# Side-chain replacements in a minibinder against an S24 family peptidase

The binder covers a patch of the target built from an exposed strand, the strands beside it and a short helix. Greasy side chains fill much of this patch, and charged ones line its rim. The target is an S24 family peptidase from Burkholderiales, and the binder is an 85-residue minibinder. All structures and binding effects described here are computed, not measured, and may be mistaken.

Target sequence: MPTSEASNAVVPASVELTGPPEGYIRLEHLSAQPSMGHGAVVDELEQVVQHLDVLERWVREEVGSVDAQRIKMLTAKGRSMWPAINHRDLVFVDVAQRAIDAPGIYVVDVAGRLLLKKALILANGTLILRSENQVEFPDEERYDLAKEGDTITICGKVLAWWSLRKG

Starting binder sequence: MSSSSSSSETYILDIRPRASDGRLVEISIVFDYSEDDGEVTASWSVEDVEDGEEPDEEDYEYARSLGEINKEAFLSLFEEEREEQ

A model of the two together, with the target as the first chain:
């Protein structure tokens, strides 16, 4: 007679091998912190620090894409986007968006400086990078993409963010 | 010297939207840190943005699940904030 002691098998250590719970998608939180100006490149943006499981319906409605290969999370750093995006807000970025096709908030690498800025391209091909916080960061950066495009990498478009508050 | 007296810092992560019917709710994860033993505890709150309406069972289940599933990630985010002080 076989024993039922096989049912007493030790539960394996908690490893997230099965993926997110039903109705959730698993998003990667990357190590890059935009606005710090590190020599961050694409592979540094892909260094995963942790994962967050988020309700798929929320991501669809508020972020606009449920493609976990495209949507990554980054921690914003600094005050240049205040009051829209605060220091340490968690931003949701579409890292497959590698061009500025509409005005918006983008993660941009300029000569090794990883920035989080409002960006747009004028009809003449001029890239404009501006801060939301015009009081402390009033200067805008202008680049002629035909001439300076080799130093500029569009890393992704910010689609949404979660605000961190201290009580 | 009341080193045995607990002091706590509360951090709130606001997560919108509503889980069930599209109404806005404020889902907050509240973390308390005790200096006495270095322990961090977490609790959840859900508040309907439209005053006077209580969150329903689905809202609480969403908040609980989100917090439990991502507890280590949220604690990591808040510990970085604490260390900046």
């Amino acid at each position: 007679m076989p024993t039922s002691e096989a049912s007493n098998a030790v539960v394996p250590a908690s490893v997230e091998l099965t993926g997110p719970p039903e109705g959730y998608i698993r998003l990667e939180h990357l190590s890059a912190q935009p606005s710090m100006g590190h020599g961050a490149v694409v592979d540094e943006l892909e260094q995963v620090v942790q994962h967050l499981d988020v309700l798929e319906r929320w991501v669809r409605e508020e972020v606009g894409s449920v493609d976990a290969q495209r949507i990554k999370m980054l921690t914003a750093k600094g005050r240049s986007m205040w009051p829209a995006i605060n220091h340490r807000d968690l931003v949701f970025v579409d890292v497959a968006q590698r061009a500025i096709d509409a005005p918006g908030i983008y993660v941009v690498d300029v000569a090794g400086r990883l920035l989080l800025k409002k960006a747009l391209i004028l009809a003449n091909g001029t890239l404009i990078l501006r801060s939301e916080n015009q009081v402390e960061f009033p200067d805008e950066e202008r680049y002629d993409l035909a001439k300076e495009g080799d130093t500029i990498t569009i890393c992704g478009k910010v689609l949404a963010w979660w605000s961190l508050r201290k009580g | 010297m009341s080193s045995s007296s607990s002091s706590s810092e509360t951090y709130i992560l606001d997560i919108r939207p509503r889980a069930s019917d599209g109404r806005l709710v404020e889902i907050s994860i509240v973390f308390d840190y005790s200096e006495d033993d270095g322990e961090v505890t977490a609790s959840w709150s859900v508040e309907d943005v439209e005053d006077g309406e209580e969150p329903d069972e689905e809202d609480y289940e969403y908040a609980r699940s989100l917090g439990e599933i991502n507890k280590e990630a949220f604690l990591s985010l808040f510990e970085e904030e604490r260390e900046e002080q």

In the starting model, the binder's first strand pairs with the target strand running from W162 to K166. T10, I12 and D14 make backbone hydrogen bonds there, while L13 and I15 rest on W162. The binder's helix crosses the neighbouring surface: I69 meets P21, Y24 and D53, F74 covers L52 and W162, and E80, E81 and E84 form salt bridges with R88. Each variant below is compared with the parent sequence, meaning the best design up to that point.

1. The I69→Q variant is set against the parent sequence, and its predicted binding to the target is found to be far inferior. I69 sits on the binder's helix, against target residues P21, Y24 and D53. With glutamine there, the model settles on no reliable placement, so no new contacts can be read. A likely reason is that glutamine gives up greasy contact while the neighbouring N70 already holds the hydrogen bond to D53's backbone. The parent sequence stands.

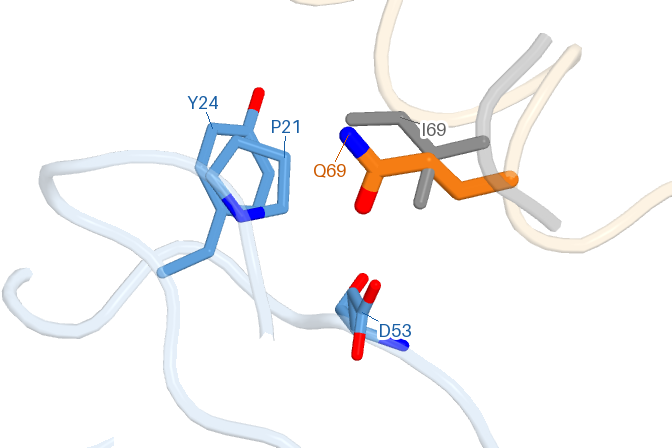
Close-up of I69→Q near target residues P21, Y24 and D53, with the old side chain in gray, the new one in orange and the target's residues in blue. Here and below, any dashes link polar atoms that lie close in one sampled model; only those that persist from model to model count as bonds in the text.

2. My guess, from the predictions, is that I69→F together with F74→H weakens binding severely. In the parent sequence, I69 touches P21, Y24 and D53, and F74 lies across L52 and W162. The variant has no trustworthy pose. Histidine is more polar than phenylalanine and probably suits the greasy L52 and W162 less well, but the larger ring at 69 could also be at fault. The parent sequence is kept.

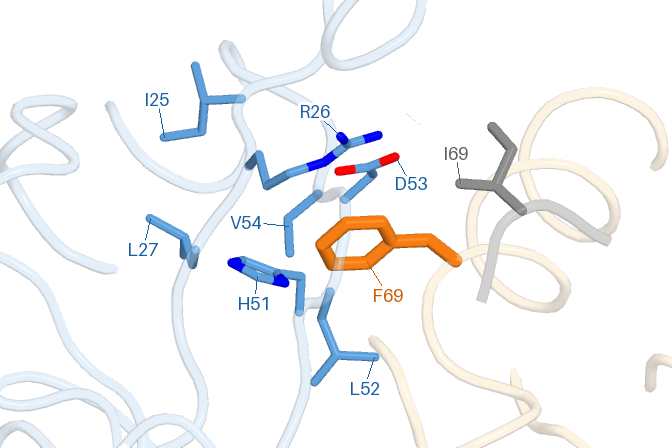
Close-up of I69→F near target residues L52, D53 and V54.

3. Basically, E72→R, L77→V and E84→Q together push predicted binding sharply downward. All three positions are on the helix. E72 only brushes the target's Q50, L77 grazes H29, Q50, R88 and L90, and E84 forms a salt bridge with R88. The variant's interface cannot be modelled with confidence. Uncharged glutamine cannot keep that salt bridge, which may contribute, though the three effects are not separated. The parent sequence does not change.

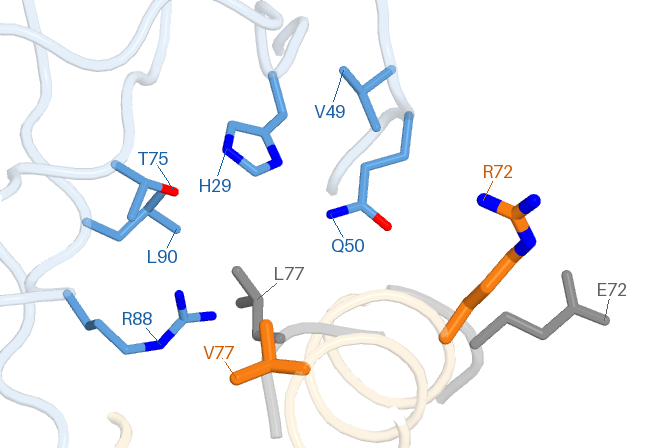
Close-up of L77→V and E72→R near target residues H29, Q50, R88 and L90.

4. Re: A73→R with E80→D on this binder — predicted to bind the target far more loosely. A73 is a small helix residue resting on the target's L52, and E80 forms a salt bridge with R88. Neither new side chain can be placed reliably. Aspartate keeps E80's charge on a shorter chain, whereas arginine brings length and charge to a spot beside a greasy leucine, a plausible source of trouble. The parent sequence carries on unaltered.

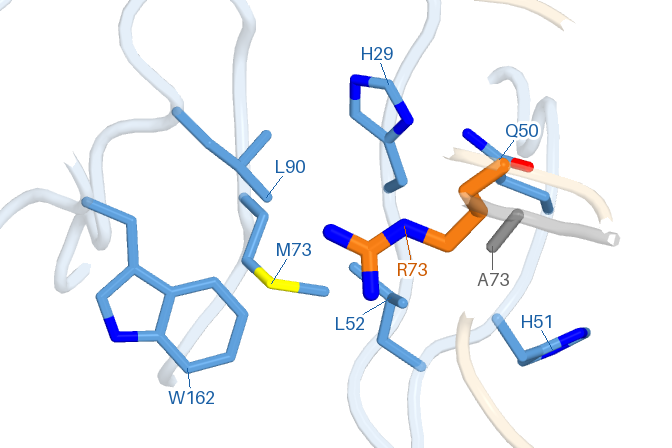
Close-up of A73→R near target residues Q50, L52 and W162.

5. The P17→M, L66→W, L77→W variant is set against the parent sequence, and its predicted binding is found to be about the same. On the first strand, P17 touches the target's E62, while M17 lies against W58 instead. On the helix, W66 rests on W162 where L66 only grazed Y24 and D53, and W77 reaches L90 and L164. These fuller contacts bring no predicted gain, and the contacts alone do not explain why. The parent sequence is retained.

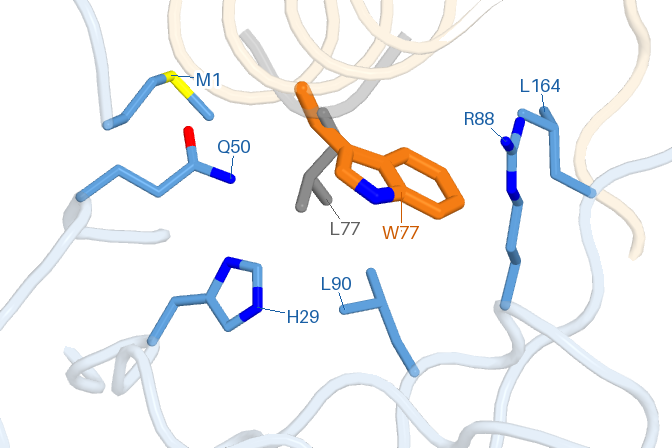
Close-up of L77→W near target residues R88, L90 and L164.

6. My guess, again from the predictions, is that P17→M alone strengthens binding. As before, the residue at 17 moves its contact from E62 to W58, and T10 now also touches G167. Methionine's long, greasy side chain plausibly suits the tryptophan better than proline does. Since the same replacement showed no gain alongside L66→W and L77→W, that tryptophan pair appears to offset it. M17 is carried into the parent sequence.

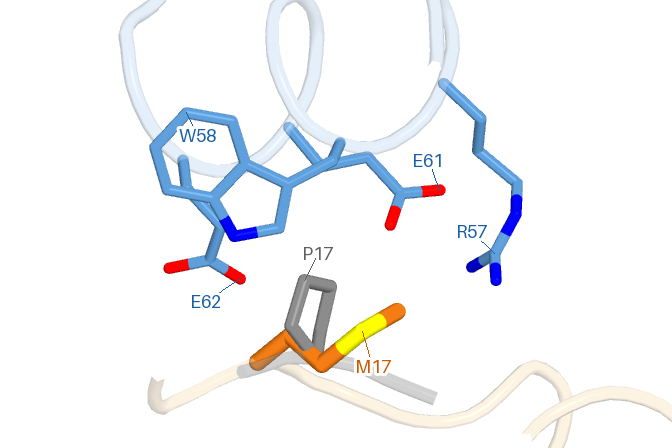
Close-up of P17→M near target residues R57, W58 and E62.

7. Basically, I69→Q with N70→L pushes predicted binding upward. In the parent sequence, I69 meets P21, Y24 and D53, while N70 touches L52 and D53 and hydrogen-bonds to D53's backbone. In the variant the roles swap: Q69 takes over that hydrogen bond and L70 rests on L52. The binder also shifts, losing D14's backbone pairing with S163 but bringing Y11 into a hydrogen bond with R88. Glutamine probably succeeds here because leucine supplies the greasy contact beside it. Both replacements join the parent sequence.

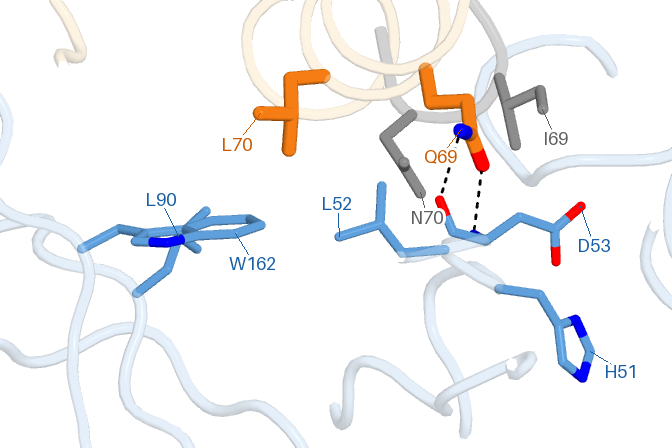
Close-up of I69→Q and N70→L near target residues L52, D53 and W162.

8. Re: L66→A with F78→Y on this binder — predicted to bind the target much more loosely. L66 now lies against W162, and F78 lies against R88. The model finds no dependable arrangement for the variant. Alanine is far smaller than leucine and would probably leave W162 poorly covered, although the share due to F78→Y is unknown. The parent sequence remains in place.

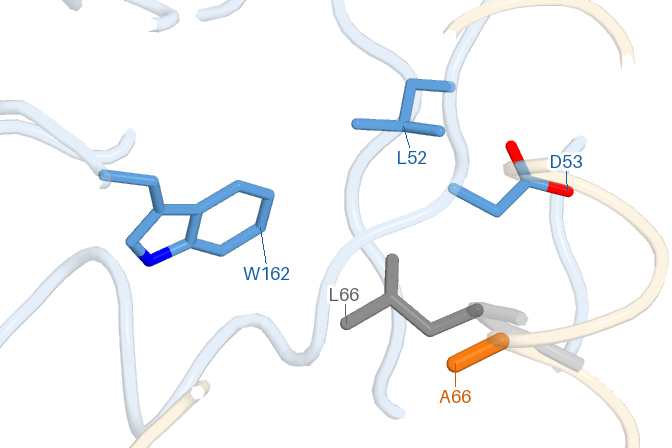
Close-up of L66→A near target residues L52, D53 and W162.

9. The L13→K, L77→E, E81→W variant is set against the parent sequence, and its predicted binding is found to be far inferior. L13, on the strand, covers W162 and L164. On the helix, L77 touches R88 and E81 forms a salt bridge with it. No contacts of the variant can be trusted. Lysine's charge is probably a poor match for the greasy surface under L13, but the three replacements are not disentangled. The parent sequence holds.

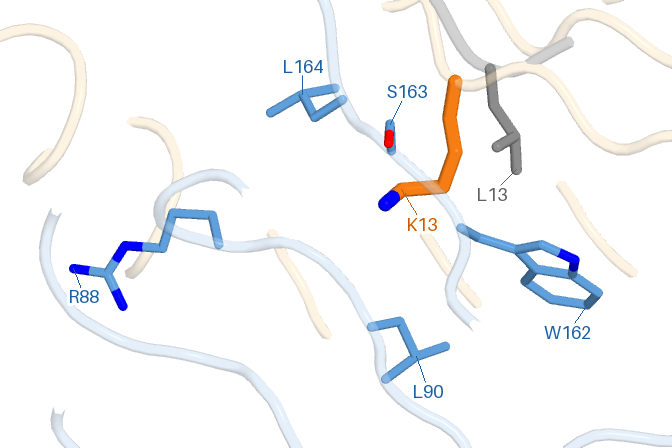
Close-up of L13→K near target residues W162, S163 and L164.

10. My guess, following the model, is that I12→Y with R18→W weakens binding badly. I12 pairs with R165 through its backbone and rests its side chain on R165 and G167. R18 touches the target only through a backbone hydrogen bond to R57. The variant gives no believable interface. Both new side chains are large and aromatic, and such bulk may disturb the strand, though the contacts cannot confirm it. Neither replacement is kept.

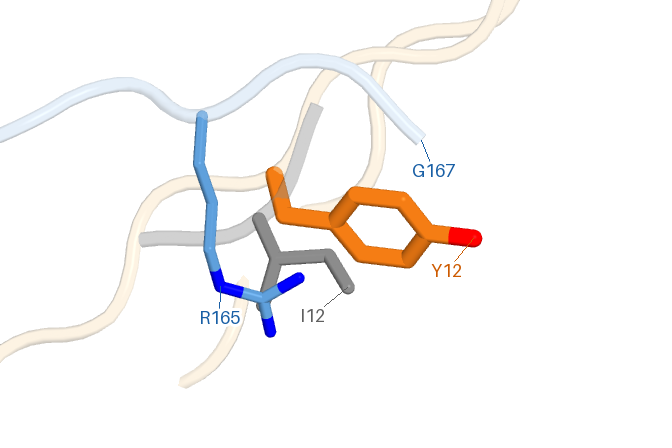
Close-up of I12→Y near target residues R165 and G167.

11. Basically, L13→T with L77→E pushes predicted binding downward. This time the pose is readable. T13 hydrogen-bonds to S163's backbone but loses L13's cover over W162 and L164, while E77 touches T75 instead of R88. Threonine is smaller and more polar than leucine, so the lost greasy contact probably outweighs the new hydrogen bond. The parent sequence keeps both leucines.

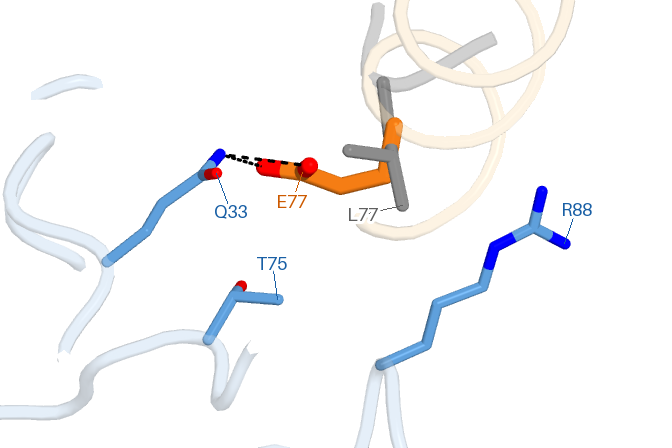
Close-up of L77→E near target residues T75 and R88.

12. Re: I12→L, E72→K and A73→G on this binder — predicted to bind the target more loosely. L12 keeps the backbone pairing and contact with R165 but loses G167. Position 72 has no steady contact before or after, and position 73 brushes Q50 either way. Elsewhere, T10 lets go of G167 and L77 of R88, while E9 gains K166. The lost contacts fit the decline, but they do not show which replacement causes it. The parent sequence stays.

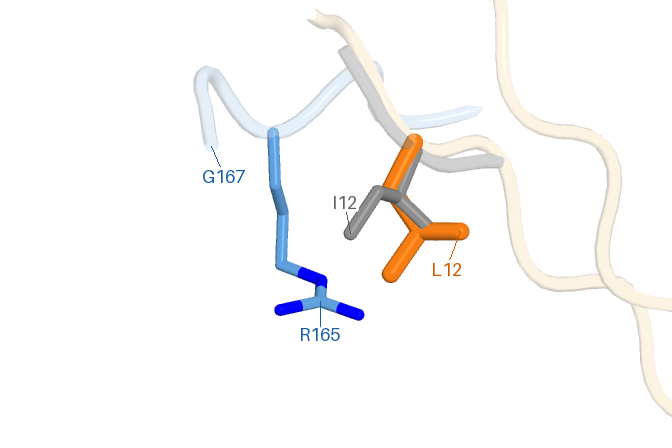
Close-up of I12→L near target residues R165 and G167.

13. The I12→E, L13→K, F74→H variant is set against the parent sequence, and its predicted binding is found to be far inferior. I12 rests on R165 and G167, L13 on W162 and L164, and F74 on L164. With all three replaced, the model offers no firm pose. Glutamate might in principle attract R165, but lysine and histidine probably sit badly on greasy W162 and L164. All three original residues are kept.

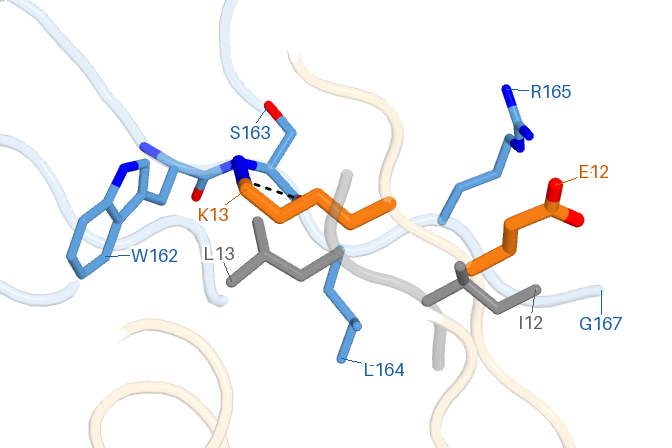
Close-up of I12→E and L13→K near target residues W162, L164, R165 and G167.

14. My guess, on the model's evidence, is that D21→N with F74→Y strengthens binding. Residue 21 lies in a loop and has no steady contact with the target in either form. Y74 keeps F74's place on L164 and adds L90, while Y62 gains a hydrogen bond to L55's backbone. Tyrosine retains the aromatic ring, which may be why the site tolerates it. The gain belongs to the pair, and both replacements enter the parent sequence.

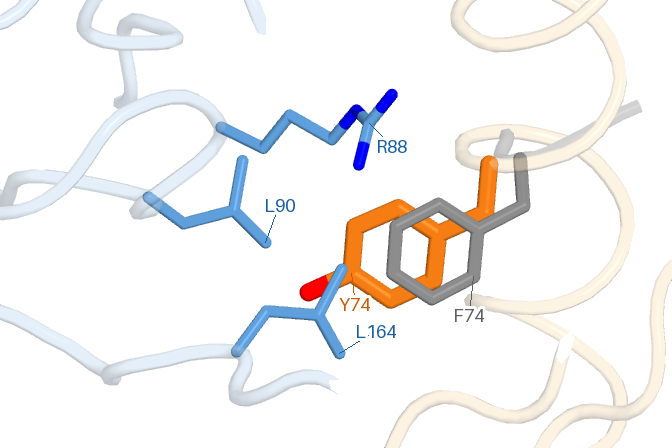
Close-up of F74→Y near target residues R88, L90 and L164.

15. Basically, Y74→F with E81→H pushes predicted binding nowhere. F74 still rests on L164 but drops L90. E81 has a hydrogen bond to H87 and a salt bridge with R88, whereas H81 only skims both. L77 turns from T75 and R88 towards H29 and Q50 and gains a backbone hydrogen bond to T75, which may compensate for the losses. The parent sequence keeps Y74 and E81.

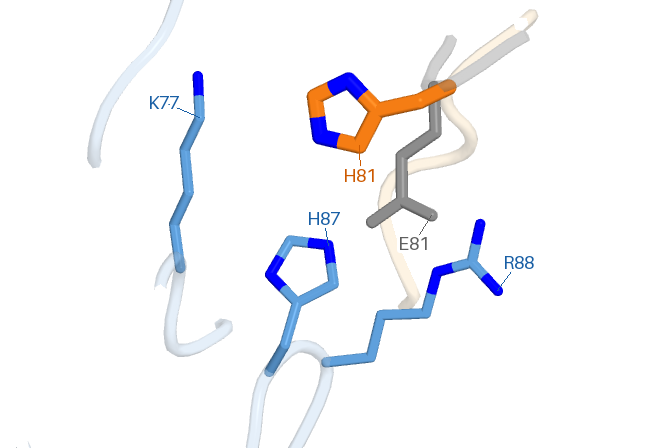
Close-up of E81→H near target residues H87 and R88.

16. Re: S65→Y, L66→I and A73→P on this binder — predicted to bind the target more tightly. S65 has no steady contact, whereas Y65 covers P21, Y24 and D53 and hydrogen-bonds to D53. I66 keeps W162 but gives up L52, and P73 rests on Q50. I15 loses W58 and F31 loses L164. Tyrosine's large, partly polar ring plausibly suits this mixed patch, though the gain cannot be divided among the three. All are carried forward.

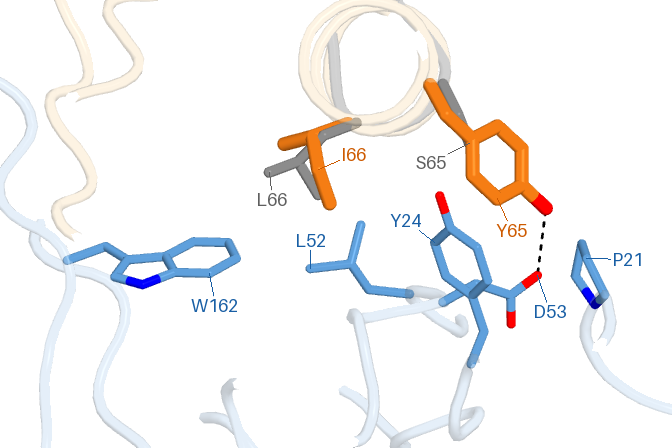
Close-up of S65→Y and L66→I near target residues P21, Y24, D53 and W162.

This last variant is the best design overall, and its binding is predicted to be far better than that of the starting binder.

Final binder sequence: MSSSSSSSETYILDIRMRASNGRLVEISIVFDYSEDDGEVTASWSVEDVEDGEEPDEEDYEYARYIGEQLKEPYLSLFEEEREEQ

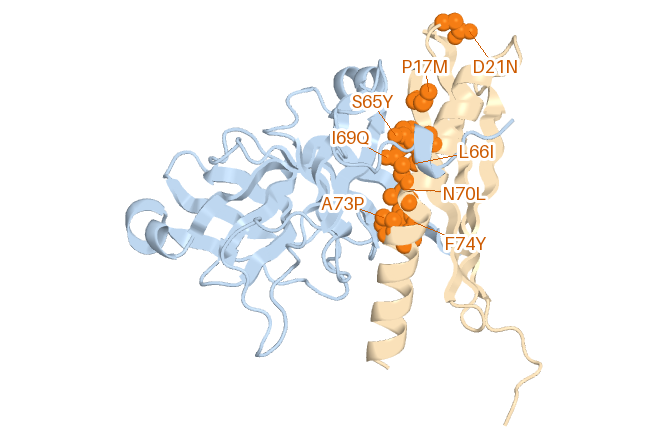
The whole final complex, with the target in pale blue, the binder in pale orange and the side chains that differ from the start as orange spheres.

What this target wants from a binder, as far as the predictions go, is a pairing strand beside a largely greasy helix. On the strand, T10 and I12 pair with G167 and R165. Tyrosine, leucine and glutamate at position 12 all appear in weaker variants, always with other replacements, so isoleucine is the safer choice. Position 13 favors a greasy side chain over W162, since lysine and threonine both accompany losses. Methionine at 17, beside W58, is the one gain credited to a single replacement.

On the helix, the predictions favor leucine or isoleucine at 66 against W162, and an aromatic residue at 74 against L164. Phenylalanine and tyrosine both serve at 74, while histidine appears only in failing combinations. Positions 69 and 70 are best chosen together, with glutamine bonding to D53's backbone and leucine covering L52. Tyrosine at 65 looks promising over P21, Y24 and D53, and a compact residue seems preferable to arginine at 73. Leucine remains the better-supported choice at 77, where glutamate appears only in weaker variants. Near R88, an acid such as E81 makes chemical sense, but the even result with histidine leaves its importance open.

The main things to avoid are charge over W162 and L164, and polar replacements that give up greasy contact without a neighbour to restore it. Added bulk is no guarantee either, as the tryptophans at 66 and 77 suggest. Most of these lessons come from combined replacements, so they are best treated as leads to test one at a time.